The target is a flavodoxin family protein from Pseudomonadota, possibly a single domain of it. The binder, a nanobody, sits against a helix, the neighbouring strand and nearby loops.

Target sequence: MANPLHPGPTKTLLIVYHSMTGGTRQMAEAAAHGAAAEPAIRVRLLPAPAAQATDLLDADGYLFGTPENLAAMAGLMKDFFDRTYYPALDQINGRPYATLICAGSDGHNAARQVERIATGWRLKAVADPLIVCTHAQTLETILAPKVIGKD

Starting nanobody: EVQLVESGGGLVQAGDSLRLSCTASGRFSSLLALAWFRQAPGKEREFVSVINRLIGRTDYADSVRGRFSISADSAKNTVYLQMNSLKPEDTAVYYCAVSYTWSYFGPTRPSEYDHWGQGTQVTVSS

Nothing here has been assayed: all structures and binding effects are model predictions. Numbering is sequential along each chain, rather than by an antibody scheme. Every edit is in the binder, and each mutant is compared with the baseline, the best design so far.

Binder Leu54 (CDR2) touches target Glu29, Ala32 and His33. In CDR3, Trp102 touches target Ala36 and hydrogen-bonds backbone to backbone with target Val43, while Asp114 forms a salt bridge with target Arg44. Is p.Leu54Phe + p.Trp102Gln + p.Asp114Ser deleterious to binding?

Prediction: Yes, severely. No reliable pose emerges. Packing and charge pairing change together, so no single edit can be blamed.

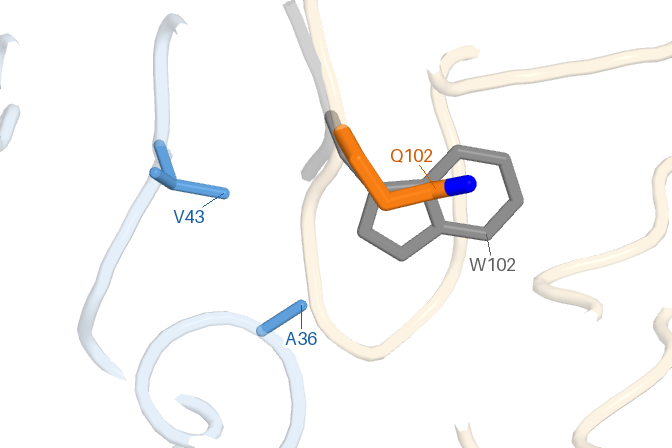
p.Trp102Gln beside target Ala36 and Val43, with the old side chain gray, the new one orange and target residues blue. Dashes in these pictures mark polar contacts in a single prediction; the text counts only contacts that most of the models share.

Binder Thr101 (CDR3) rests against target Arg42 and hydrogen-bonds to target Arg44. Would you expect p.Thr101Ile to destabilise the complex?

Prediction: Yes, it is likely much less stable. The binder finds no convincing placement, perhaps because isoleucine brings bulk and no hydroxyl to the arginines.

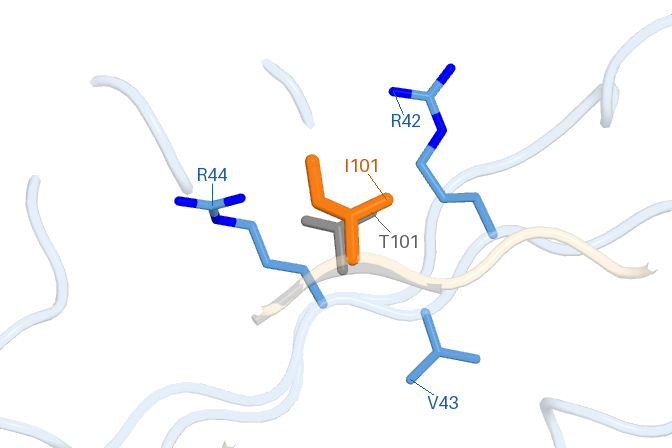
p.Thr101Ile with target Arg42, Val43 and Arg44.

Binder Pro107 (CDR3) makes no lasting target contact. Does binding get worse or better with p.Pro107Met?

Prediction: Better, most likely, and this becomes the baseline. Met107 also stays off the target, but binder Ser103 now meets target Arg42, while binder Ser30, Tyr104 and Phe105 lose touch with target Leu45, Ala37 and Leu5, respectively. Removing proline's backbone constraint may let the loop resettle.

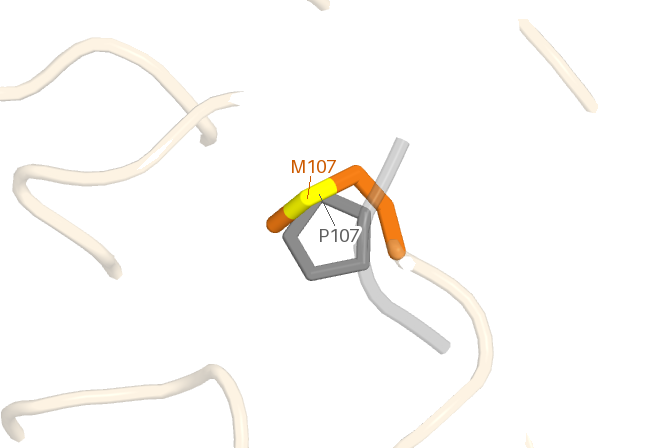
p.Pro107Met, with no target residue near enough to draw.

Binder Ile55 (CDR2) lies against target His33 and Ala36. Is p.Ile55Leu deleterious to binding?

Prediction: No, it is about neutral, and Ile55 stays. Leucine keeps those contacts and reaches target Ala37, apparently an equivalent hydrophobic fit.

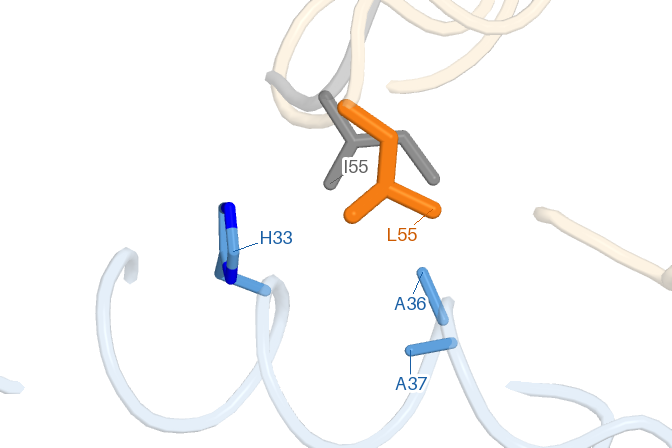
p.Ile55Leu with target His33, Ala36 and Ala37.

Binder Asn52 (CDR2) only grazes target Ala36. Would you expect p.Asn52Val to destabilise the complex?

Prediction: Yes, it is likely destabilised. Valine makes no persistent target contact. Losing so faint a touch explains little; asparagine may help shape CDR2.

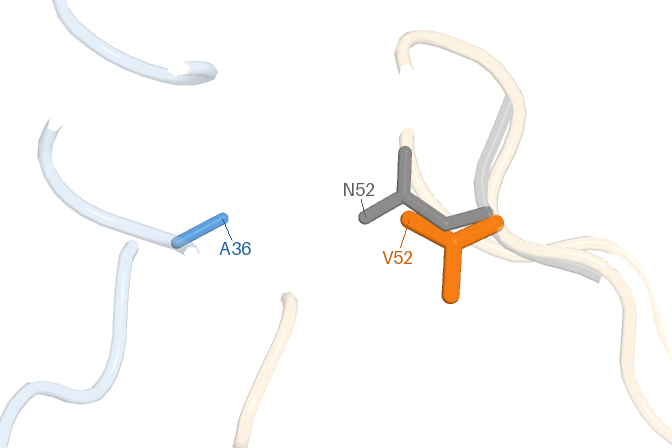
p.Asn52Val near target Ala36.

In CDR3, binder Thr101 engages target Arg42 and Arg44, while Tyr104 and Phe105 lean on target Pro39. Does binding get worse or better with p.Thr101Asp + p.Tyr104Ile + p.Phe105Leu?

Prediction: Much worse, most likely. Yet Asp101 forms salt bridges with both arginines, Ile104 touches target Ala37 and Pro39, Leu105 touches target Pro7 and Pro39, and binder Ser30 regains target Leu45. These attractive contacts do not explain the decline, and the edits cannot be judged separately.

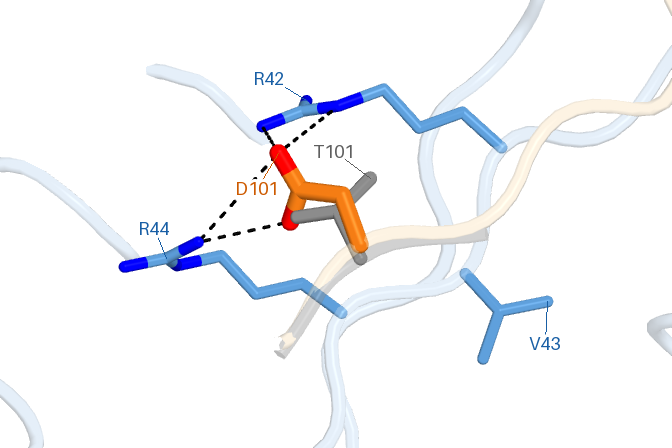
p.Thr101Asp with target Arg42, Val43 and Arg44.

Binder Leu32 (CDR1) nestles against target Val43 and Leu45, Arg53 (CDR2) pairs with target Glu29, and Phe105 touches target Pro39. Is p.Leu32Val + p.Arg53His + p.Phe105Leu deleterious to binding?

Prediction: Yes, strongly. The pose becomes uncertain. Shorter hydrophobic side chains or the loss of arginine's charge could each contribute.

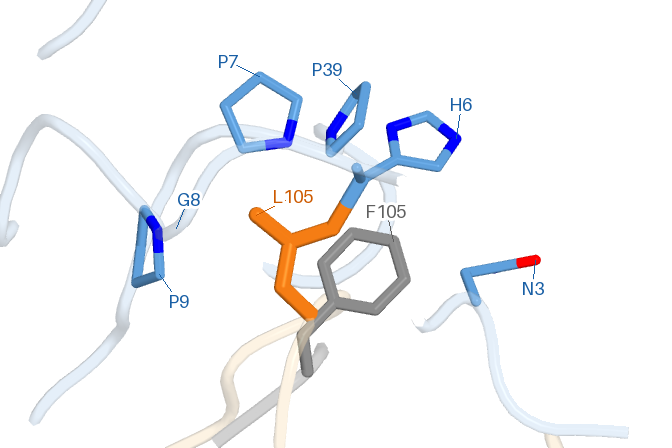
p.Phe105Leu with target Asn3, His6, Pro7, Gly8, Pro9 and Pro39.

Binder Phe28 (CDR1) has no regular target contact, Thr101 meets target Arg42 and Arg44, and Tyr104 touches target Pro39. Would you expect p.Phe28Tyr + p.Thr101Ser + p.Tyr104Ile to destabilise the complex?

Prediction: No, it is likely stabilised, and all three edits enter the baseline. Ser101 hydrogen-bonds to both arginines and lies against Arg44, Ile104 covers target Ala37 and Pro39, and Tyr28 has no settled contact. A compact hydroxyl plausibly suits the arginines, but the credit belongs to the combination. Ile104 also appeared in a much poorer mutant, so it guarantees nothing alone.

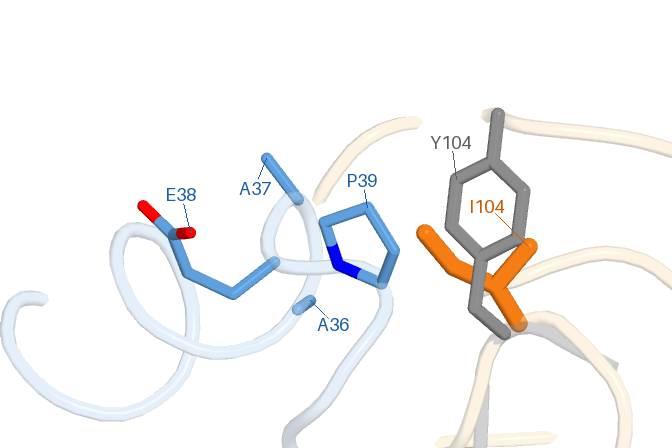
p.Tyr104Ile with target Ala36, Ala37, Glu38 and Pro39.

Binder Leu32 covers Val43 and Leu45 on the target strand. Does binding get worse or better with p.Leu32Gly?

Prediction: Far worse, most likely. No dependable pose remains. Glycine presumably leaves this hydrophobic patch uncovered and may loosen CDR1.

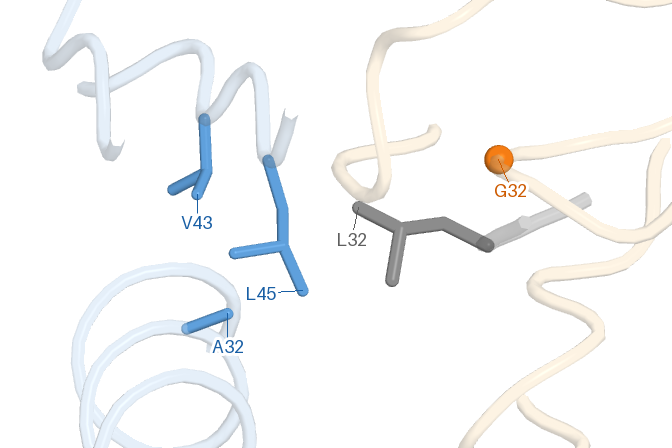
p.Leu32Gly with target Ala32, Val43 and Leu45.

In the current baseline, binder Ile55 still touches target His33 and Ala36. Is p.Ile55Leu deleterious in this setting?

Prediction: No, it is again roughly neutral and is not kept. Leucine makes the same contacts, suggesting that branching matters little here.

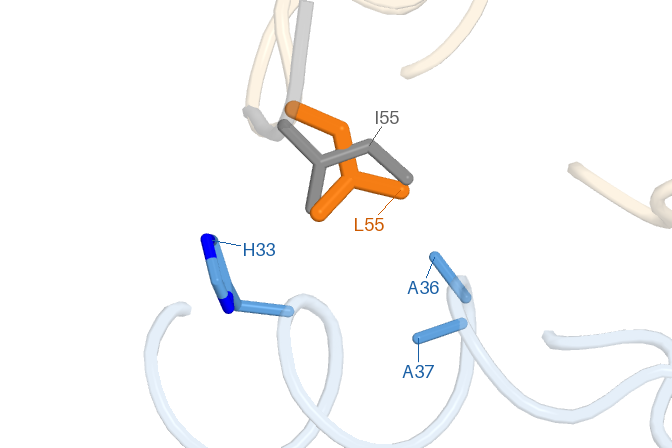
p.Ile55Leu beside target His33, Ala36 and Ala37.

Binder Ser103 (CDR3) rests on target Arg42. Would you expect p.Ser103Gly to destabilise the complex?

Prediction: Yes, likely to a large degree. The binder cannot be placed with confidence. Glycine removes the side chain and may make this stretch of CDR3 too flexible.

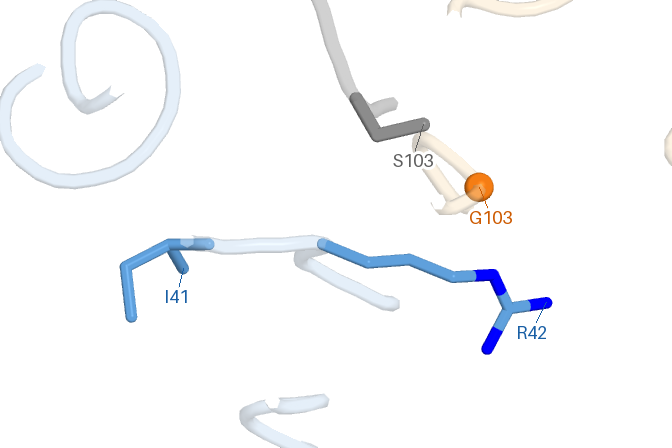
p.Ser103Gly laid onto the baseline pose, with target Ile41 and Arg42.

Binder Tyr100 (CDR3) lies across target Arg44 and Leu46 and shares a backbone hydrogen bond with target Leu45. Does binding get worse or better with p.Tyr100Glu?

Prediction: Much worse, most likely. Glutamate keeps the backbone bond and the Leu46 contact but leaves Arg44, and binder Asp114 loses its salt bridge to that arginine. The ring may have held Arg44 in position, which a negative charge apparently cannot do.

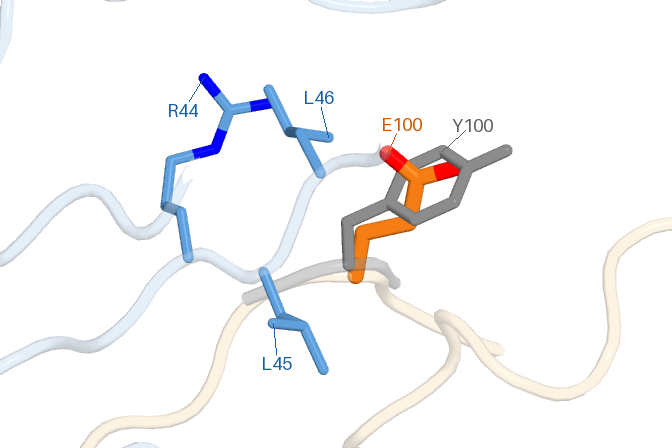
p.Tyr100Glu with target Arg44, Leu45 and Leu46.

Binder Tyr100 therefore still spans target Arg44 to Leu46. Is p.Tyr100Gln deleterious to binding?

Prediction: Yes, though less so than glutamate. Glutamine likewise keeps the backbone bond and Leu46 but misses Arg44. Binder Ser30 loses its hydrogen bond to target Tyr17, and binder Phe105 leaves target His6. Together, these mutants suggest that losing the ring is costly and that an acid adds to the cost.

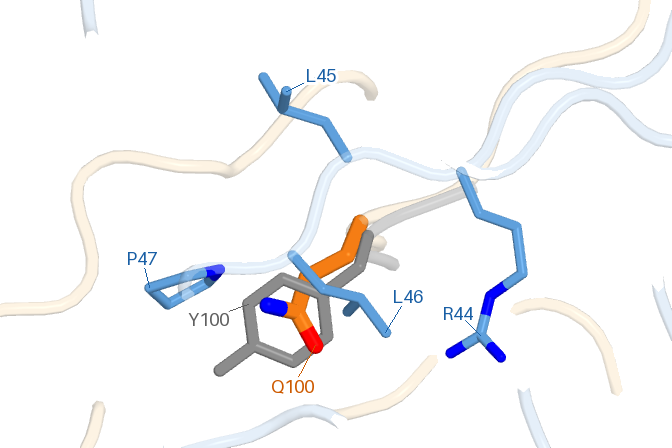
p.Tyr100Gln with target Arg44, Leu45, Leu46 and Pro47.

Binder Ile55 sits on the target helix at His33 and Ala36. Would you expect p.Ile55Asn to destabilise the complex?

Prediction: No, stability likely stays about the same, and Ile55 is retained. Asparagine touches only His33, and binder Trp102 loses a hydrogen bond to the backbone of target Ala36. Position 55 seems not to require a hydrophobic side chain.

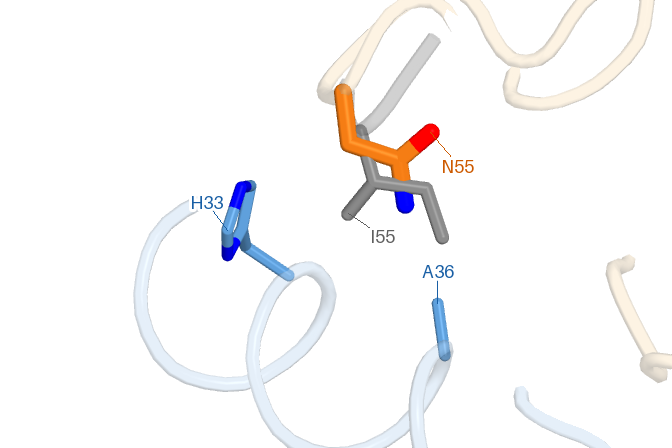
p.Ile55Asn with target His33 and Ala36.

Binder Leu31 (CDR1) has no consistent target contact. Does binding get worse or better with p.Leu31Phe?

Prediction: Better, most likely, and Phe31 joins the baseline. It does not settle on the target either, but binder Ser30 switches its hydrogen bond from target Tyr17 to Arg25. The larger ring may act indirectly by repositioning CDR1.

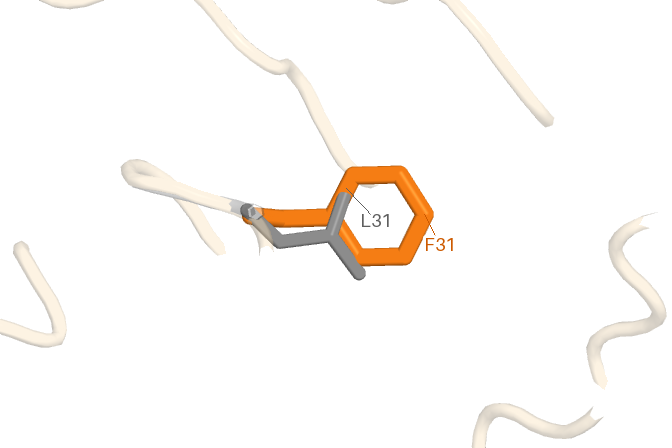
p.Leu31Phe, with no target residue near enough to draw.

Binder Tyr28 now rests on target Pro47, Pro49 and Ala50. Is p.Tyr28Trp deleterious to binding?

Prediction: Yes, deleterious. Tryptophan holds none of these contacts. Binder Arg27 instead meets target Pro47 and Ala50, and binder Ser29 meets target Arg25. That arginine loses its hydrogen bond with binder Ser30, although it also escapes the like charge of binder Arg53. The bulkier ring probably rearranges CDR1.

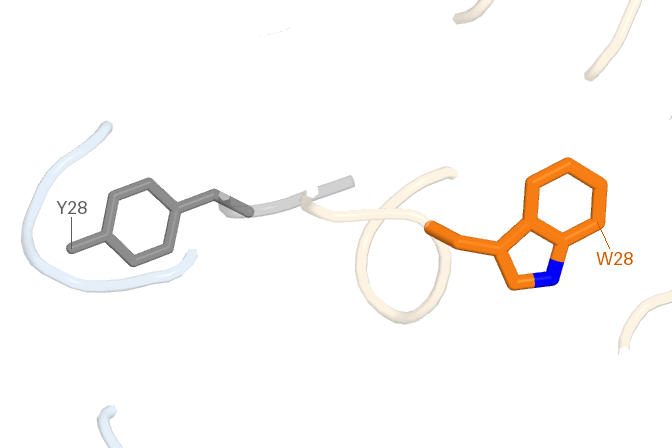
p.Tyr28Trp, with the old binder laid onto the new pose and no target residue near enough to draw.

Binder Glu112 (CDR3) forms a salt bridge with target Arg42. Would you expect p.Glu112Gln to destabilise the complex?

Prediction: Yes, it is likely greatly destabilised. No trustworthy pose is found. Glutamine is similar in size but neutral, which points to the charge as the important feature.

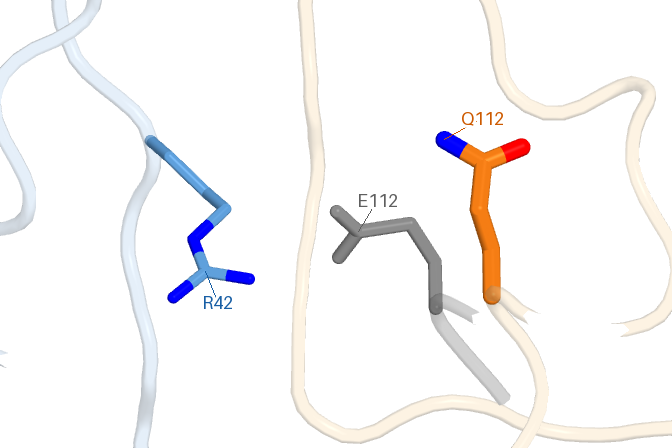
p.Glu112Gln with target Arg42.

The best design overall carries p.Phe28Tyr + p.Leu31Phe + p.Thr101Ser + p.Tyr104Ile + p.Pro107Met. It is predicted to bind far better than the starting nanobody, with a confidently modelled interface.

Final nanobody: EVQLVESGGGLVQAGDSLRLSCTASGRYSSFLALAWFRQAPGKEREFVSVINRLIGRTDYADSVRGRFSISADSAKNTVYLQMNSLKPEDTAVYYCAVSYSWSIFGMTRPSEYDHWGQGTQVTVSS

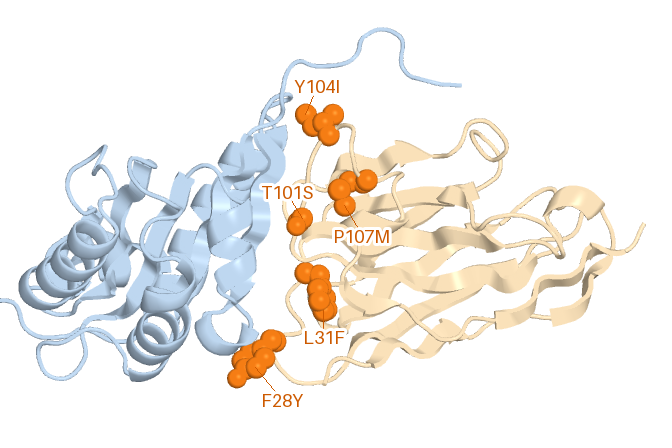
The whole final complex, with the target pale blue, the binder pale orange and side chains that differ from the start as orange spheres.

The predictions favor a binder whose CDR3 runs along the target strand, with backbone hydrogen bonds from Tyr100 and Trp102 to target Leu45 and Val43. Around target Arg42 and Arg44, they favor an aromatic ring at binder position 100, small hydroxyl side chains at 101 and 103, and acids at 112 and 114, although 114 was never changed alone.

Hydrophobic cover comes from binder Leu32 on target Val43 and Leu45, Tyr28 on the target's proline patch, and Ile104 and Phe105 near target Pro39 and Pro7. Binder Arg53, Leu54 and Trp102 hold the target helix in the model, but their individual worth is untested. Position 55 tolerates leucine or asparagine, while Phe31 and Met107 appear to help indirectly.

The predictions argue against glycine at binder positions 32 and 103, glutamate or glutamine at 100, isoleucine at 101, valine at 52, tryptophan at 28 and neutralising Glu112. An added acid near the target's arginines is no assurance of better predicted binding.